Scientist: The target is the bacterial damage-inducible protein: MLQPVYRKKFTKDYKRMQKRGKNIKKLKTIVSTLVKGKSLDRKFLDHTLKGEYSDCRECHIEPDWLLVYMIKNPHIIFIRTGSHADLFKKI

The starting minibinder is: MDEELDEEFEEFLDNTDNPYLEERFNKYFNLLILGDISDEEYEKLIKPLFEEWKEYRKKEENQ

Predicted starting complex, target first:
Amino acid sequence: MLQPVYRKKFTKDYKRMQKRGKNIKKLKTIVSTLVKGKSLDRKFLDHTLKGEYSDCRECHIEPDWLLVYMIKNPHIIFIRTGSHADLFKKI
Amino acid sequence: MDEELDEEFEEFLDNTDNPYLEERFNKYFNLLILGDISDEEYEKLIKPLFEEWKEYRKKEENQ
């Protein structure tokens, strides 16, 4: 079991996806799996990121719904979630 | 519907400088996202927090 930490921007991203009518249960299921320290199903395309997010991982809740997180034992840090446009449009 | 609550949510996250309220907010959000409480239960917890934060800001403005 990892100790979850939620960045303020992640919490805002969560509300945005909920307001868009996305199936938030999919996000909750993936978050729960990761907090338990378990591997994600291969269909979620979980992989490491590079550049400014070099210590982070990304998975695809849906093809254009991303979850960005980082594991720093004993913590898991949820950084961003949303579409490609949401996450990369600002930087 | 929830638009006023969503505005308070965003304002809190952008402007809060109260670690005590931030810690409480994070606790409630964690319960929600892990499925330990319902959306309705979360709203009952978070609304008093936003009211406390409004009072905190009011006191700071009146110093």
């Amino acid at each position: 079991m990892l100790q979850p930490v939620y960045r303020k921007k992640f919490t805002k991203d969560y509300k945005r996806m909920q307001k868009r009518g996305k199936n938030i249960k999919k996000l909750k299921t993936i978050v729960s799996t990761l907090v338990k320290g378990k591997s994600l199903d291969r269909k979620f395309l979980d992989h490491t990121l590079k550049g400014e997010y070099s210590d982070c991982r990304e998975c695809h809740i849906e093809p254009d719904w991303l979850l960005v997180y980082m594991i720093k034992n004993p913590h898991i840090i949820f950084i961003r979630t949303g579409s490609h446009a949401d996450l990369f449009k600002k930087i | 519907m929830d638009e006023e609550l969503d505005e308070e949510f965003e304002e809190f996250l952008d402007n809060t400088d109260n670690p005590y309220l931030e810690e409480r907010f994070n606790k409630y959000f964690n319960l929600l996202i892990l499925g330990d409480i319902s959306d309705e239960e979360y709203e009952k917890l978070i609304k008093p927090l936003f009211e406390e934060w409004k009072e905190y800001r009011k006191k700071e403005e009146n110093q």

All structures and effects on binding here are computed, with nothing measured experimentally.

In the binder's first helix, Phe9 rests against target Thr11 and Lys15. What does Phe9Leu do?

Colleague: It is predicted to be advantageous and becomes the reference. Leucine makes no lasting target contact, and binder Asp6 stops touching target Lys19, so the contacts don't explain the gain.

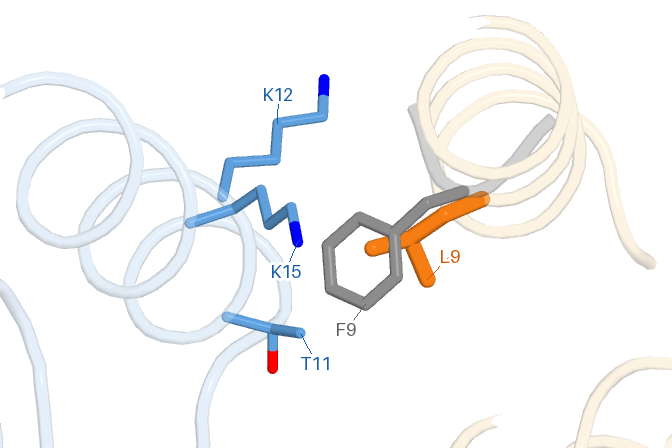
Phe9Leu, with the old side chain gray, the new one orange, and target Thr11, Lys12 and Lys15 blue. Only one of the repeated predictions is pictured each time, with dashes for its possible hydrogen bonds; only those that persist from model to model count as bonds in the text.

Scientist: What about Glu51Lys, away from the interface in the third helix?

Colleague: It is tolerated, without displacing the reference. Lysine doesn't engage the target either.

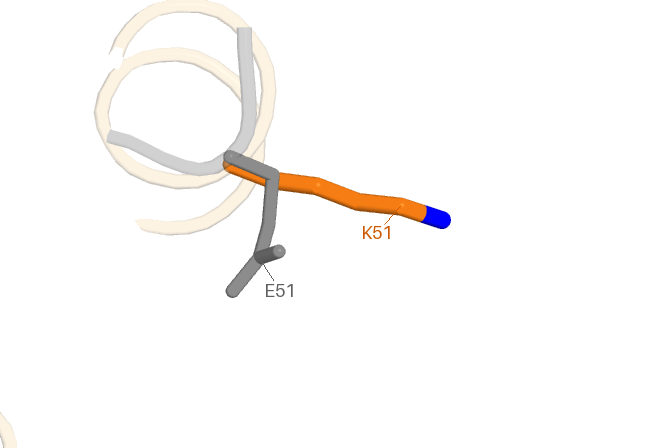
Glu51Lys, with no target residue close enough to show.

Scientist: Leu34, in the second helix, grazes target Tyr6, Val31, Ser32 and Val35. How does Leu34Gly fare?

Colleague: It ranks worse. Glycine loses those contacts, though binder Glu10 and Asp39 now reach target Lys12 and Gln18, respectively. It probably uncovers a largely nonpolar patch or loosens the helix.

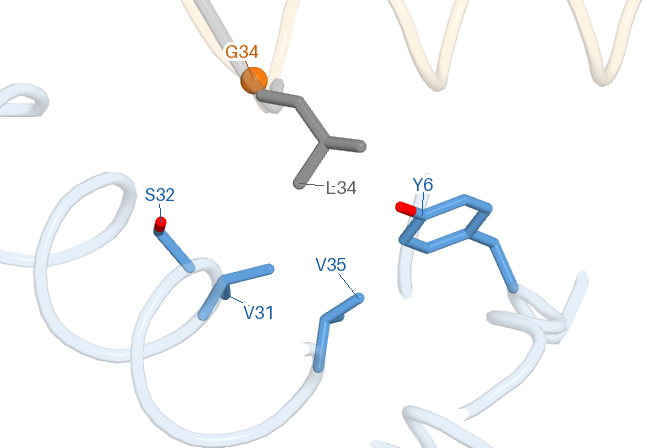
Leu34Gly beside target Tyr6, Val31, Ser32 and Val35.

Scientist: In that helix, Phe29 nestles against target Tyr6, Phe10, Thr11 and Tyr14. What happens with Phe29Ser + Leu34Met?

Colleague: The mutant is expected to be a far weaker binder. Ser29 only brushes target Tyr6 and Thr11, while Met34 meets target Ser32. Losing a ring from the aromatic cluster is the likely cause, though neither mutation is isolated.

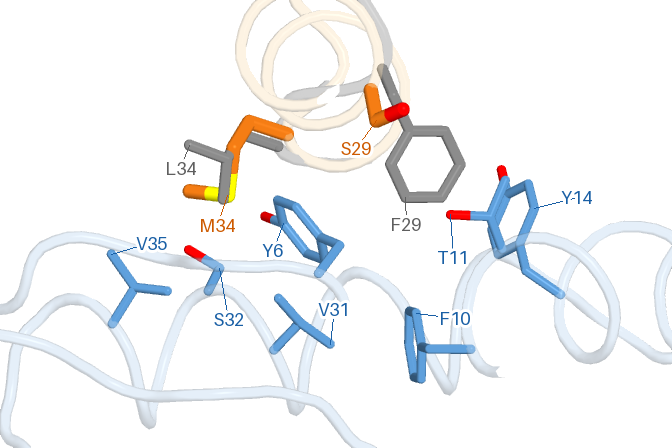
Phe29Ser + Leu34Met among target residues including Tyr6, Phe10, Tyr14 and Ser32.

Scientist: Take Thr16Val + Asn30Ser + Ile33Met + Glu55Ala. Loop residue Thr16 skims target Lys8. In the second helix, Asn30 hydrogen-bonds to target Tyr6, and Ile33 touches target Tyr6, Phe10, Tyr14 and Val31. Glu55, in the third, has no target partner.

Colleague: This ranks better, and all four carry forward. Val16 forms a backbone hydrogen bond with target Lys8, Ser30 preserves the bond to Tyr6, Met33 additionally reaches target Leu27, and Ala55 stays uninvolved. Binder Asn26 also bonds to the backbone of target Tyr6, and binder Leu9 meets target Lys15. The longer methionine may fill the hydrophobic patch better, but no single mutation can be credited.

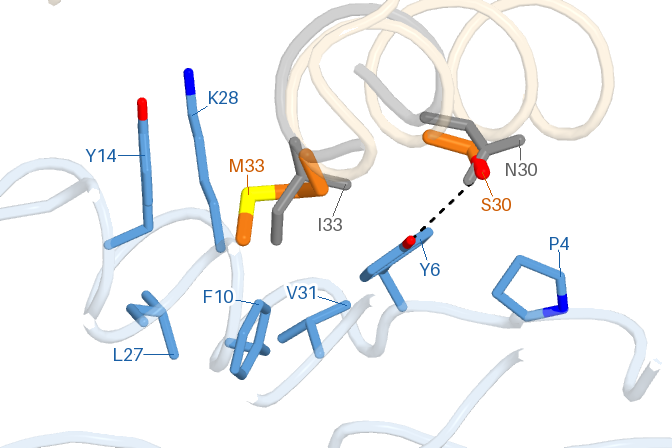
Ile33Met and Asn30Ser with target residues including Tyr6, Phe10, Tyr14, Leu27 and Val31.

Scientist: And Tyr42Trp, at a third-helix position with no persistent target contact?

Colleague: The mutant is expected to be a stronger binder and takes over as the reference. Trp42 also stays off the target, but binder Asp39 gains hydrogen bonds to target Tyr14 and Gln18. Perhaps the larger ring helps position that helix.

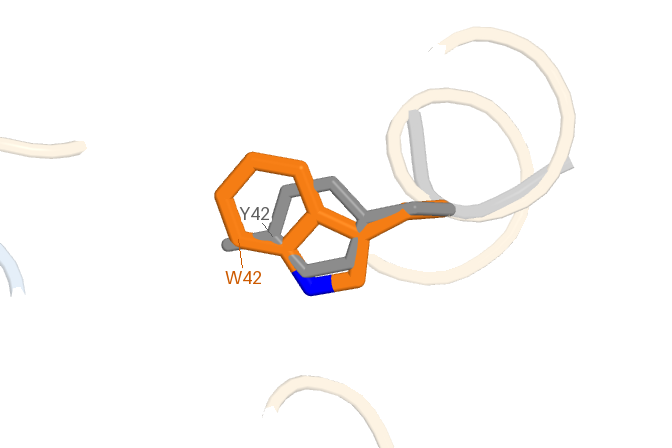
Tyr42Trp, with no target residue in drawing range.

Scientist: Asp6, in the first helix, now forms salt bridges with target Lys15 and Lys19. What does Asp6Trp give?

Colleague: It is predicted to be damaging. Tryptophan lies against both lysines, which apparently cannot make up for the lost charge pairing.

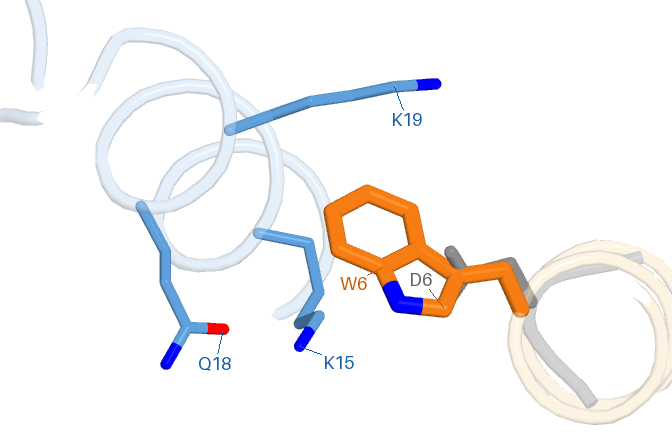
Asp6Trp near target Lys15, Gln18 and Lys19.

Scientist: Consider Asp14Trp + Phe29Met + Ser30Val + Leu32Trp. First-helix Asp14 pairs with target Lys12, Phe29 occupies the aromatic cluster, Ser30 bonds to target Tyr6, and nearby Leu32 leans on target Tyr14 and Lys28.

Colleague: That ranks far worse. Trp14 touches Lys12 without a salt bridge, Met29 loses Tyr6, and Val30 contacts target Pro4 and Tyr6 without the hydrogen bond. Trp32 keeps leucine's contacts. The polar and aromatic losses may add up, but their shares are unknown.

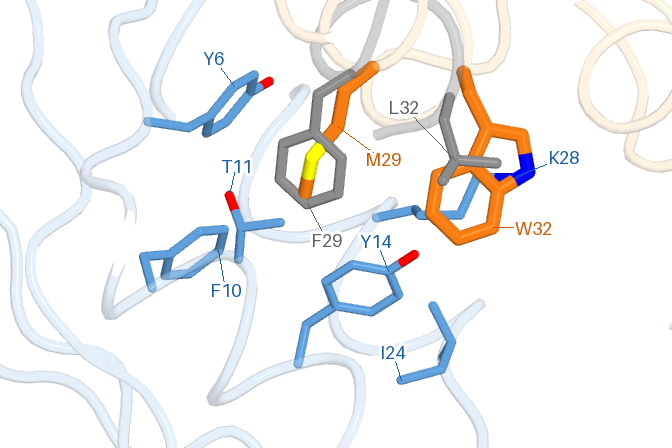
Phe29Met and Leu32Trp with target residues including Tyr6, Phe10, Tyr14 and Lys28.

Scientist: Binder Asn15 ends the first helix without engaging the target. Does Asn15Lys matter?

Colleague: It ranks about level, so the reference stands. The lysine finds no target partner either.

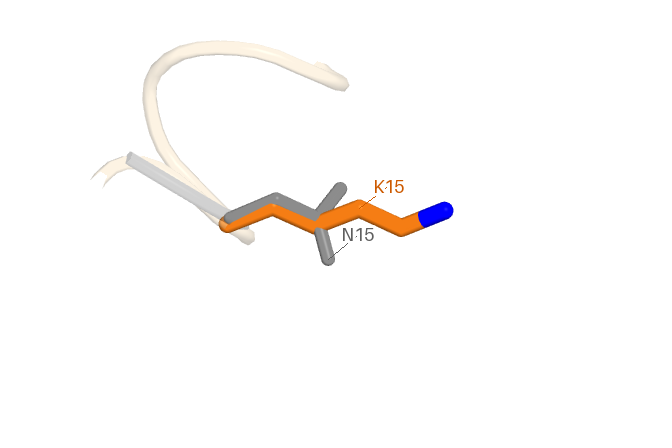
Asn15Lys, with no target residue near enough to draw.

Scientist: What if Glu51Lys, still outside the interface, is made on this reference?

Colleague: Again it is tolerated but not kept, and the position remains out of contact.

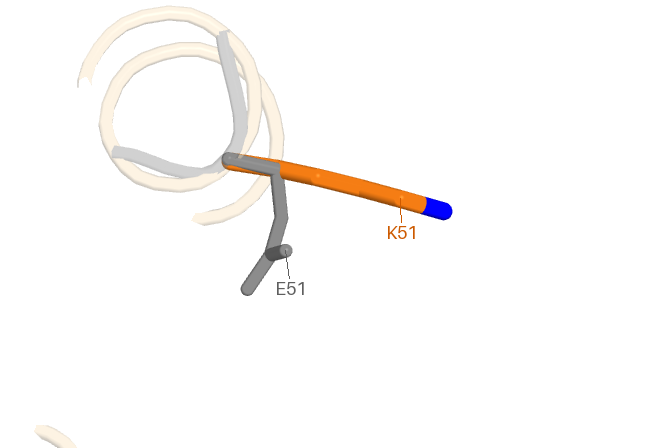
Glu51Lys, with the target outside the view.

Scientist: How about Asn26Lys + Met33Val? Second-helix Asn26 hydrogen-bonds to the target backbone at Pro4 and Tyr6, and Met33 covers the hydrophobic patch.

Colleague: A weaker binder is expected. Lys26 loses those bonds, and the shorter Val33 misses target Phe10 and Leu27. Binder Val16 and Glu22 also lose their bonds to target Lys8. Either mutation could be responsible.

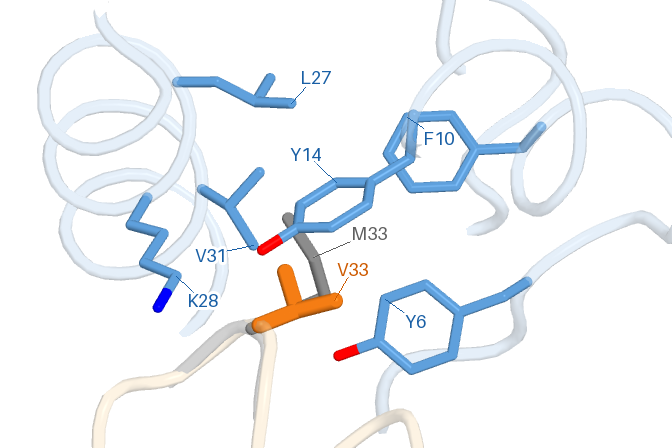
Met33Val facing target Tyr6, Phe10, Tyr14, Leu27, Lys28 and Val31.

Scientist: And Lys47Arg, where the third-helix lysine has no regular target contact?

Colleague: The ranking is essentially unchanged, and Lys47 stays. Arginine keeps the charge and likewise sits off the interface.

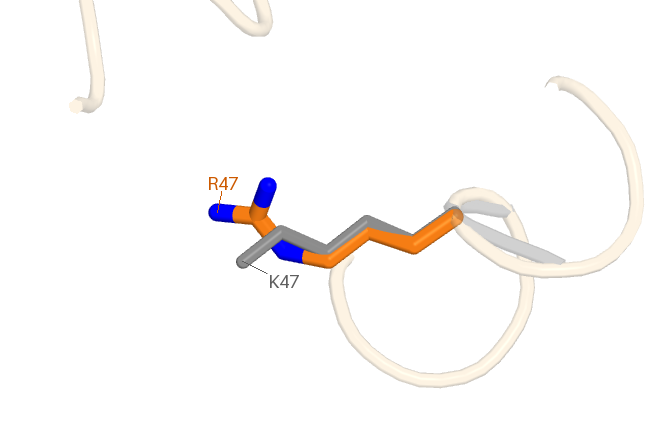
Lys47Arg, with no target residue close enough to appear.

Scientist: First-helix Glu10 lies against target Lys12. What does reversing its charge with Glu10Arg do?

Colleague: It is predicted to be tolerated, though it isn't adopted. Arg10 sits near the like charge of target Lys19, and solvent exposure may soften the repulsion.

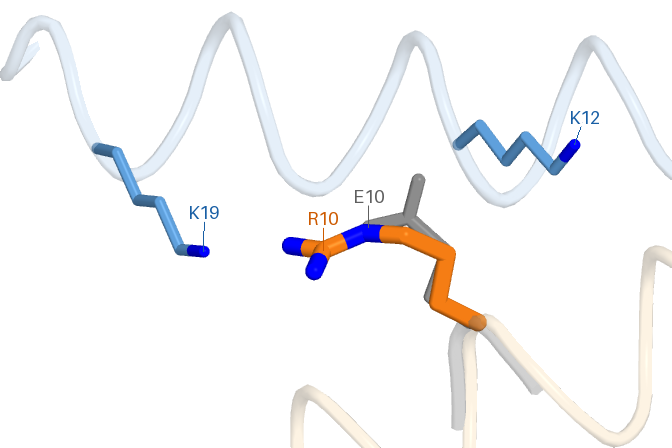
Glu10Arg alongside target Lys12 and Lys19.

Scientist: Asp2Ser + Glu3Pro changes two residues where the first helix begins, neither holding the target. What follows?

Colleague: The pair is predicted to be advantageous and joins the reference. Neither new residue engages the target, and binder Asp6 loses its salt bridge to target Lys15, so contacts offer no explanation. Serine followed by proline may start the helix more stably.

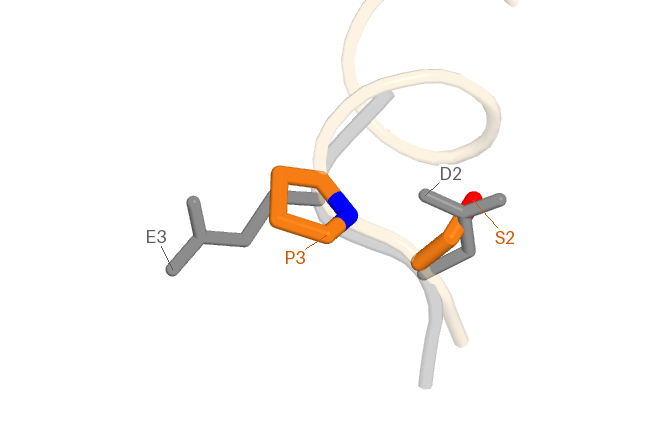
Asp2Ser + Glu3Pro, with no target residue within drawing distance.

Scientist: Glu10 now has a salt bridge to target Lys12. How does Glu10Tyr compare?

Colleague: It ranks about the same, so glutamate remains. Tyrosine rests on target Lys12 and hydrogen-bonds to target Lys19, plausibly an even trade.

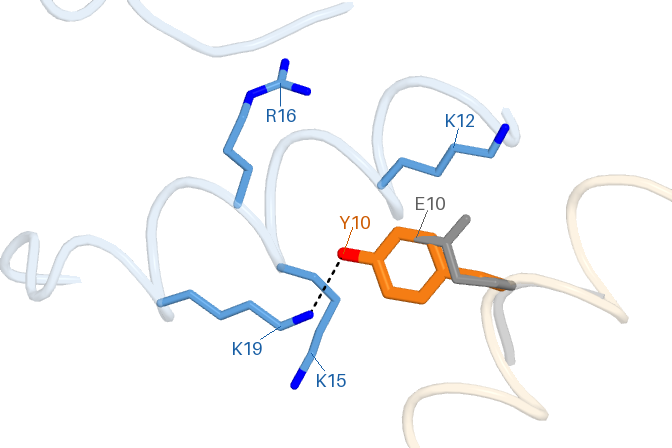
Glu10Tyr with target Lys12, Lys15, Arg16 and Lys19.

Scientist: What about Phe29Arg + Ser30Asp + Leu32Tyr + Leu34Phe? These second-helix positions cover the target's aromatic cluster, along with its Lys28, Ser32 and Val35.

Colleague: The combination is predicted to be severely damaging. The binder can't be placed reliably, so its new contacts are unknown. Putting two charges against a mostly nonpolar surface is a plausible cause, but the mutations can't be separated.

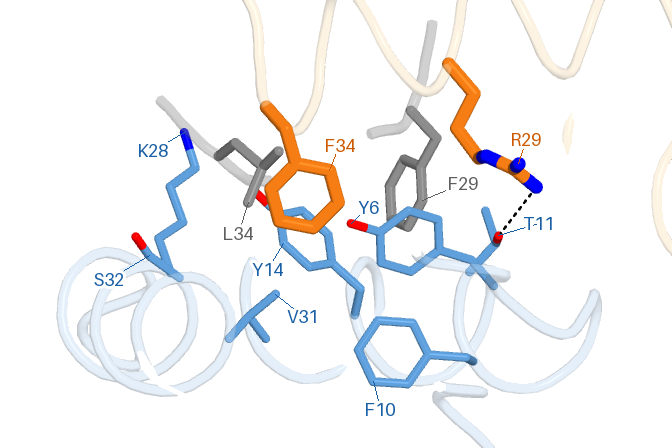
Phe29Arg and Leu34Phe with target residues including Tyr6, Phe10, Tyr14 and Ser32.

Scientist: And Glu10Tyr + Glu23Gln? Glu10 pairs with target Lys12, while second-helix Glu23 has no target partner.

Colleague: The mutant is tolerated, leaving the reference in place. Tyr10 again touches target Lys12 and bonds to Lys19, and Gln23 adds no contact.

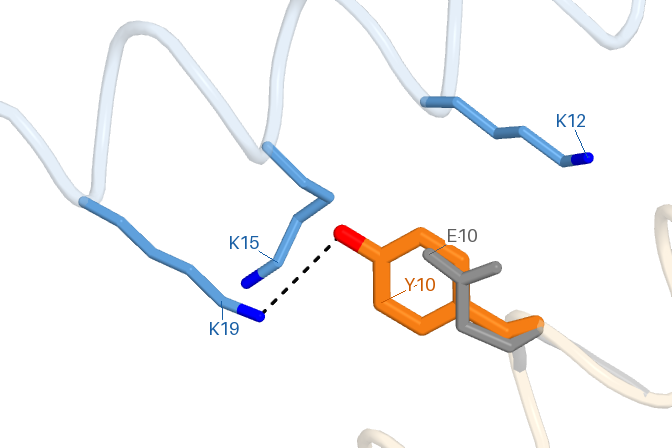
Glu10Tyr next to target Lys12, Lys15 and Lys19.

Scientist: Which design is best overall?

Colleague: The one carrying Asp2Ser + Glu3Pro + Phe9Leu + Thr16Val + Asn30Ser + Ile33Met + Tyr42Trp + Glu55Ala. It ranks far better than the start, with a confidently predicted interface: MSPELDEELEEFLDNVDNPYLEERFNKYFSLLMLGDISDEEWEKLIKPLFEEWKAYRKKEENQ

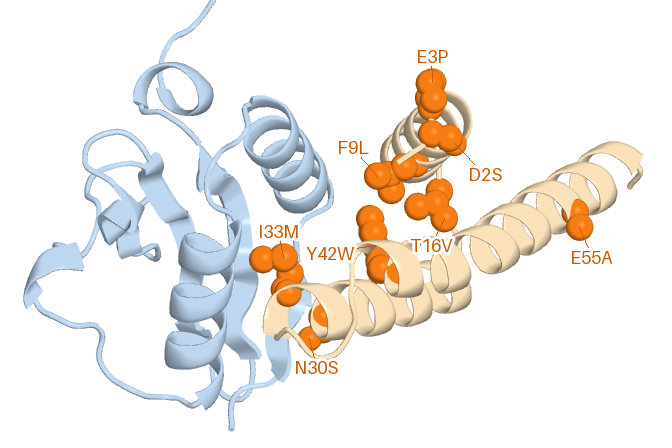
The final complex, with the target pale blue, the binder pale orange and the changed side chains as orange spheres.

Scientist: So what does this target want from a binder?

Colleague: The predictions favor a hydrophobic helix face over target Tyr6, Phe10 and Tyr14. The binder supplies an aromatic ring at 29, a long nonpolar side chain at 33, and leucines at 32 and 34. Beside them, small polar residues at 26 and 30 hydrogen-bond to the target's strand.

Around that core, they favor acidic partners for the target's lysines: binder Asp6 for Lys19, Asp14 for Lys12 and Glu22 for Lys8, although only Asp6 is changed alone. Binder position 10 is permissive. Leu9, Trp42 and the Ser2 and Pro3 pair are also favored, possibly for shaping the binder itself.

The predictions argue against glycine at 34, tryptophan in place of Asp6, and combinations that remove Phe29 or replace Asn26 while shortening Met33. The swaps at binder positions 15, 47 and 51, off the interface, bring no predicted gain.